# Nanobody changes at the surface of an Acinetobacter isomerase

The target is 5-carboxymethyl-2-hydroxymuconate Delta-isomerase from Acinetobacter.

Target sequence: MPHIIVEQSANLKNIDAIDLLTELNHALFASGSVAHIDEIKSRLRIDDDFVIGSGNHHQAYIHVKIHLLSGRTFEQKQKISECVMQRLKQYKFFNADQLELQLCVELIEMDREFYIKTKLNLN

Starting nanobody, numbered sequentially along the chain: QVQLVESGGRLVQTGGSLRLSCAASGDTDSISLEGWFRQAPGKEREFVAAIFLKDDSTYYADSVAGRFTISRDNAKNTVALQMNSLKPEDTAIYYCAAVLGRRNSKASEYWGQGTQVTVSS

Every structure and binding effect here comes from computation rather than experiment.

## CDR1 and the polar contacts

For the S32K/L33A mutant, predicted binding shows a large loss relative to the starting design, our first incumbent. In CDR1, S32 hydrogen-bonds to target H26, while L33 grazes target H26 and F29. The mutant has no reliable pose, so either the long lysine or the shortened hydrophobic side chain could be responsible.

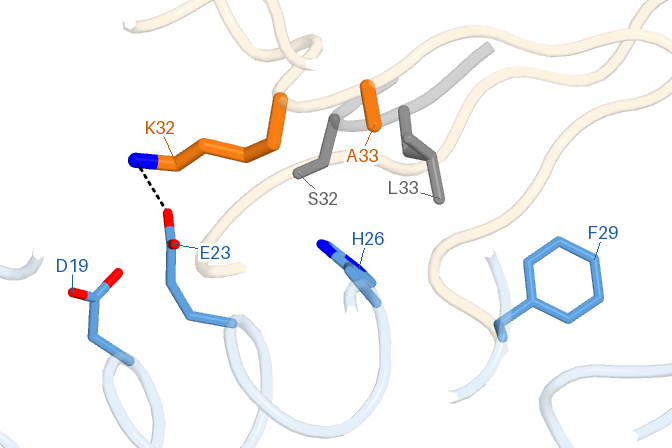
S32K and L33A near target E23, H26 and F29, with old side chains gray, new ones orange and target residues blue. Only one of the repeated predictions is pictured each time, with dashes for its possible hydrogen bonds; the text follows the consensus of the predictions, so the two can differ.

With D55Y and E109T, the binder is predicted to grip the target far worse. D55 in CDR2 forms a salt bridge with target R87, and E109 in CDR3 hydrogen-bonds to and packs against target H36 and I37. Both carboxylates go at once, and no convincing complex emerges.

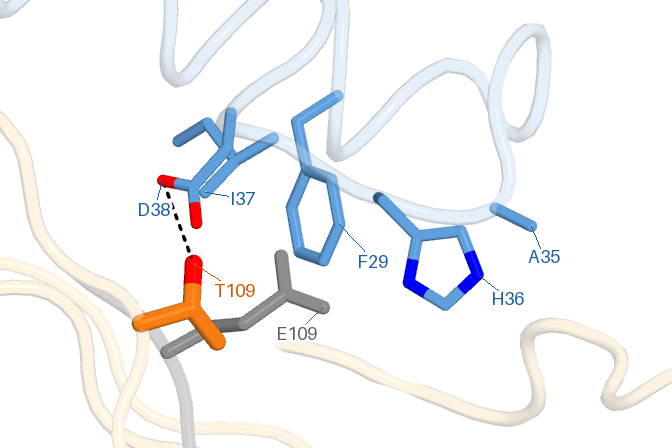
E109T beside target H36, I37 and D38.

With S108N in place, modelled binding falls. Serine and asparagine at this CDR3 position both hydrogen-bond to target D38, so the contacts don't explain the drop.

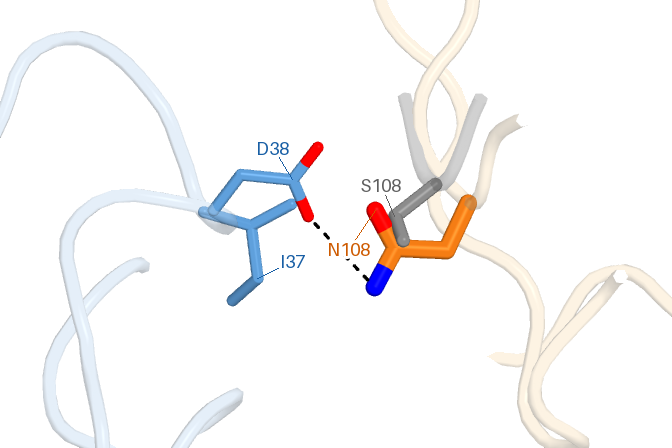
S108N beside target I37 and D38.

## Around the target's E23 and H26

K54R plus V99F makes predicted binding much stronger, and this mutant becomes the incumbent. In CDR2, K54 hardly reaches target E23, whereas R54 forms salt bridges with target D19 and E23. In CDR3, F99 packs against the same target residues as valine (H26, F29 and I37), perhaps filling the space better.

Binder S32 and F52 also pick up target E23, and F52 trades target A30 for A27. The hydrogen bonds from binder S108 and E109 to target D38 and H36 disappear. Neither change can take sole credit.

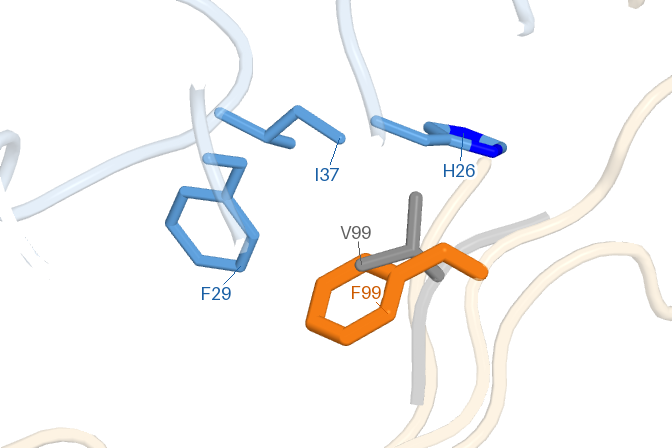
V99F against target H26, F29 and I37.

For L100I with G101P, the computed result is a large loss against the incumbent. Both original CDR3 residues only brush target T22 and H26. P101 packs against T22, but I100 has no lasting contact. Binder S32 and Y59 lose hydrogen bonds to target E23 and the C83 backbone, and binder E109 ends up near the like-charged target D38. Proline beside a beta-branched residue may constrain the loop unfavorably.

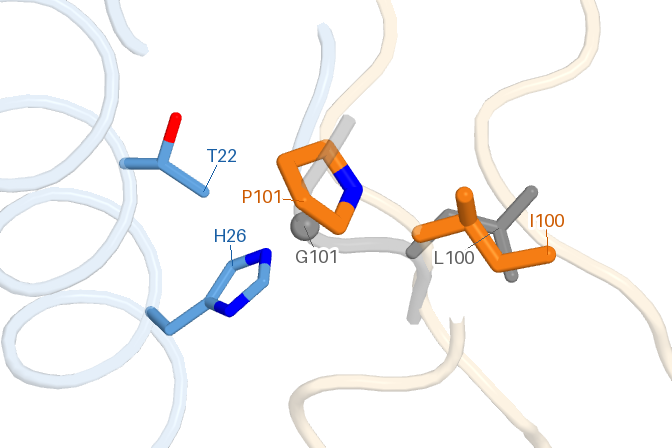
L100I and G101P near target T22 and H26.

With S32N, the binder grips better in the prediction, giving a new incumbent. Asparagine keeps serine's hydrogen bonds to target E23 and H26 and adds packing against H26, so a slightly larger polar group seems to fit well. Elsewhere, binder R102 gains a salt bridge to target D16, and binder S108 recovers its bond to D38.

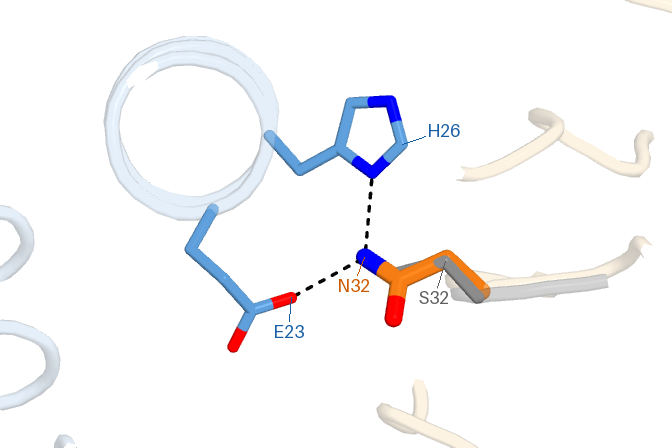
S32N beside target E23 and H26.

## CDR2 and the neighboring hydrophobic contacts

With F52W and S57R in place, predicted binding falls sharply. Binder F52 lies against target E23, H26, A27 and R87, and binder S57 hydrogen-bonds to target R87 and Q90. The mutant finds no dependable pose. Tryptophan may be too bulky, or the new arginine may repel R87.

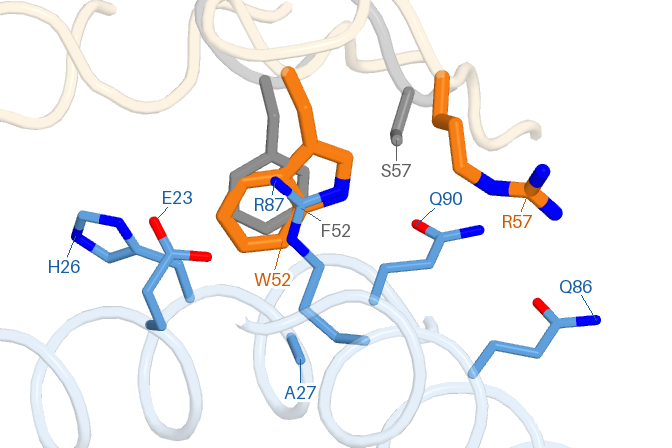
F52W and S57R near target E23, H26, R87 and Q90.

A50N with F99V makes modelled binding much weaker. In CDR2, A50 only skims target A30, while N50 packs against it and hydrogen-bonds to its backbone. V99 retains phenylalanine's partners, target H26, F29 and I37. Despite some added contacts elsewhere, binder F52 loses target E23 and binder S57 loses its bond to R87. The result fits a preference for the larger ring at 99, though N50 could also be costly.

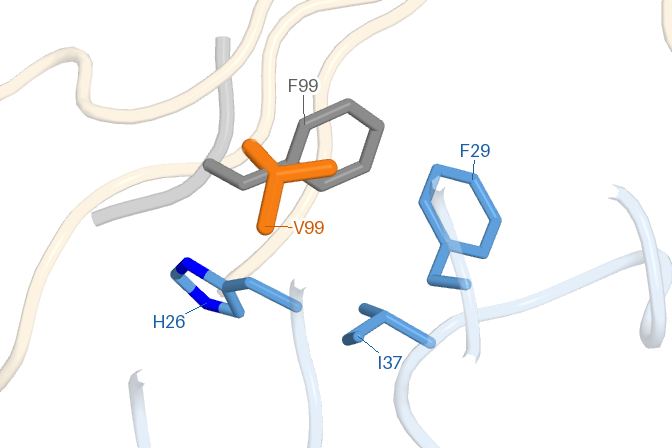
F99V against target H26, F29 and I37.

For the R54K/Y59L mutant, predicted binding is far below the incumbent's. K54 keeps the salt bridges to target D19 and E23 but loses arginine's packing against E23. Binder L59 still touches target C83 but no longer reaches A30 as tyrosine does. With the salt bridges intact, lost packing is a plausible cause.

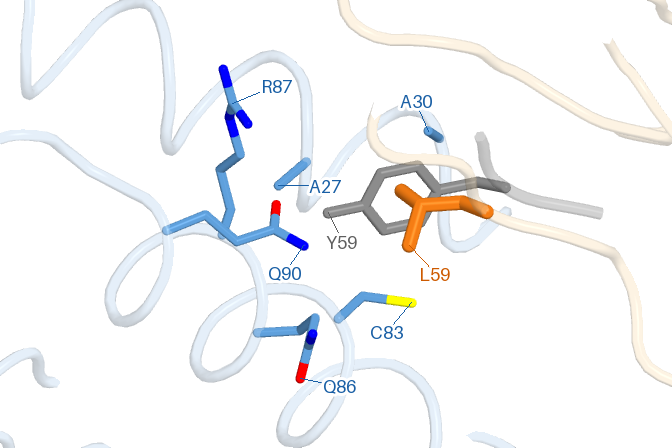
Y59L near target A30, C83 and R87.

## The loops flanking the target's D19–A30 helix

With G101R, the binder is expected to grip about the same, and the incumbent stays. Glycine makes only glancing contact with target T22. Arginine packs against it and forms salt bridges with target D19 and E23, but binder R102 loses target D16 and binder S108 loses D38. The gains and losses may cancel.

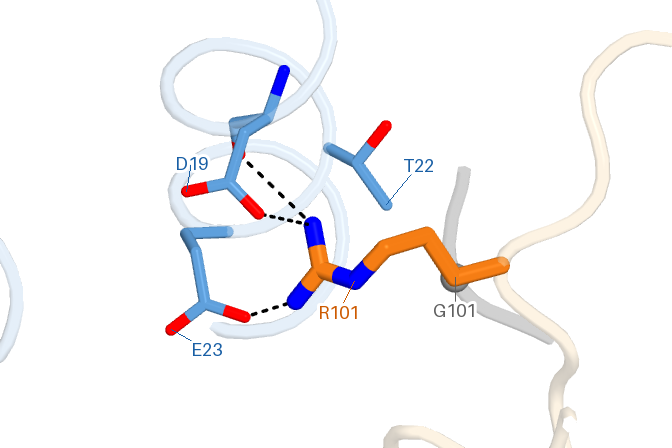
G101R near target D19, T22 and E23.

With N32Y in place, computed binding drops steeply. Asparagine's hydrogen bonds to target E23 and H26 give way to a complex that cannot be placed with confidence. The site probably needs a compact polar side chain, which would also fit the earlier lysine result.

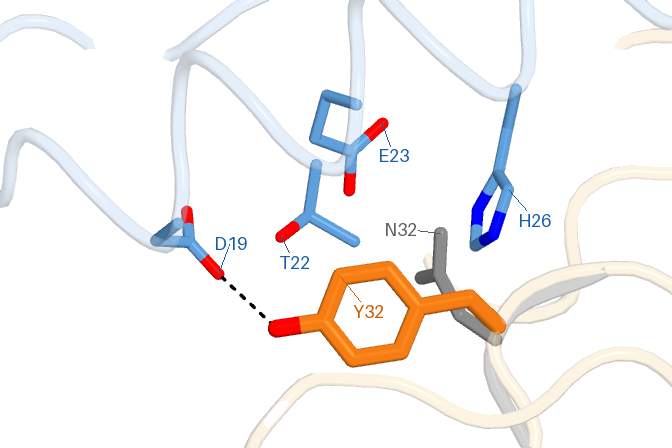
N32Y near target E23 and H26.

F52V together with R102H makes predicted binding much weaker. The changes remove the ring lying against target E23, H26, A27 and R87, along with the arginine that pairs with target D16 and packs against I18. No trustworthy pose remains to separate their effects.

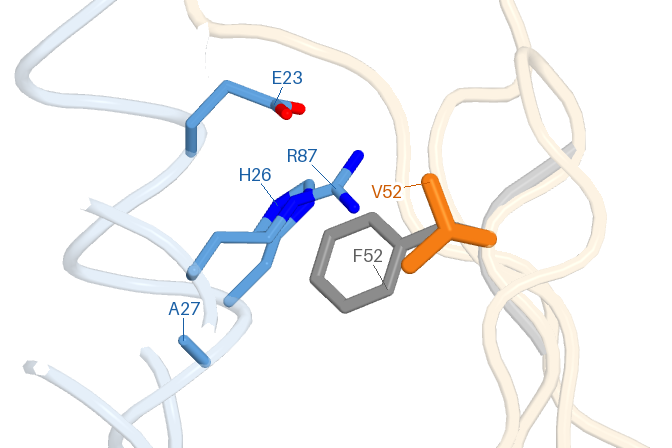
F52V, laid onto the incumbent's pose, near target E23, H26, A27 and R87.

For L33I, the prediction is a large loss relative to the incumbent. Both isomers pack against target H26, and only binder S108's hydrogen bond to target D38 disappears. That hardly explains so large a drop, though branching closer to the backbone might disturb CDR1.

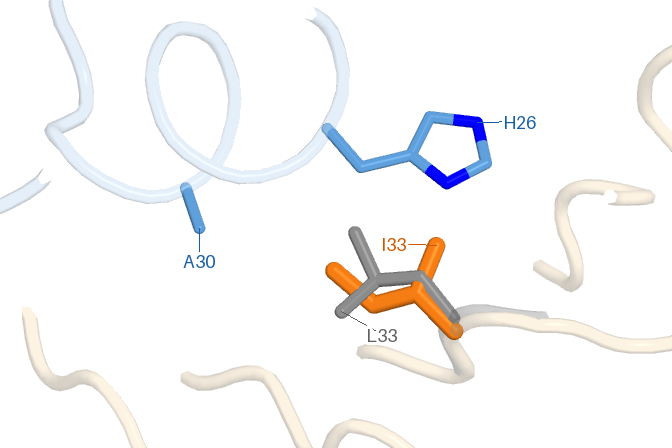
L33I beside target H26 and A30.

## CDR2 and the target's C83–Q90 stretch

With R54N and Y59L, the modelled grip is far worse, and the pose is uncertain. Neutral asparagine cannot reproduce R54's salt bridges to target D19 and E23, and leucine replaces the ring lying against target A30 and C83. Both Y59L mutants fare badly, but both also give up R54.

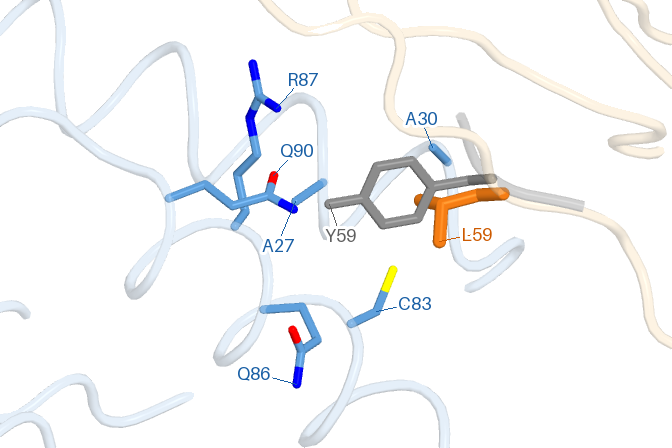
Y59L near target A30, C83 and R87.

With S57L and R102G in place, predicted binding rises, and this mutant takes over as incumbent. L57 replaces serine's hydrogen bonds to target R87 and Q90 with packing, plausibly against the nonpolar parts of those long side chains. G102 hydrogen-bonds to target T22 through its backbone, while binder R103 takes over the salt bridge to target D16.

Binder D55 and Y59 add packing against target Q90 and A27, respectively, and binder R54 no longer sits close to the like-charged target R87. Either change could drive the gain.

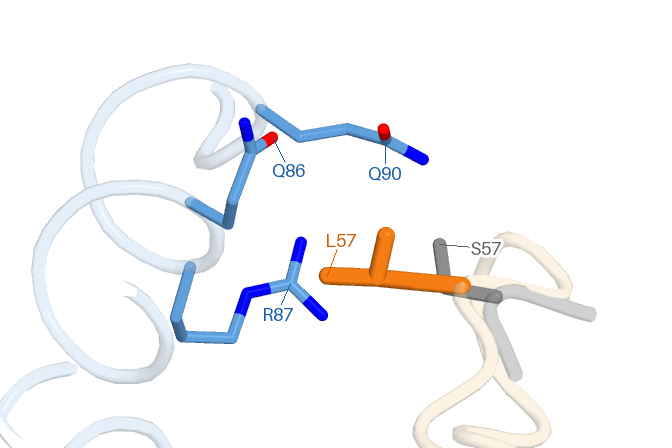
S57L beside target Q86, R87 and Q90.

## What this target wants

The best design carries S32N, K54R, S57L, V99F and R102G. Its modelled interface is confident, and its predicted binding is far better than the start's.

Best design: QVQLVESGGRLVQTGGSLRLSCAASGDTDSINLEGWFRQAPGKEREFVAAIFLRDDLTYYADSVAGRFTISRDNAKNTVALQMNSLKPEDTAIYYCAAFLGGRNSKASEYWGQGTQVTVSS

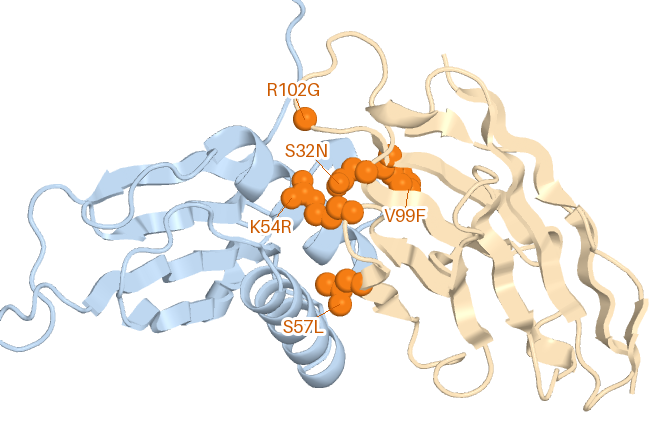
The whole complex, with the target pale blue, the binder pale orange and side chains that differ from the start as orange spheres.

The predictions favor a compact polar residue at binder position 32, ideally asparagine, facing target E23 and H26, with leucine at 33. These preferences rest on single changes.

Largely from paired changes, they also favor aromatic packing: binder F52 over target H26 and A27, Y59 against A30 and C83, and F99 against F29 and I37. Binder R54 and R103 complement the acidic target D19, E23 and D16, while binder D55 and L57 meet target R87 and Q90. The framework contributes throughout, with F37 and F47 against target F29 and A30, and D62 paired with target K79.

The predictions argue against bulk at binder 32, isoleucine at 33 and asparagine at 108. More tentatively, they disfavor resizing F52, arginine at 57, leucine at 59 and proline at 101. As G101R shows, extra salt bridges need not improve predicted binding.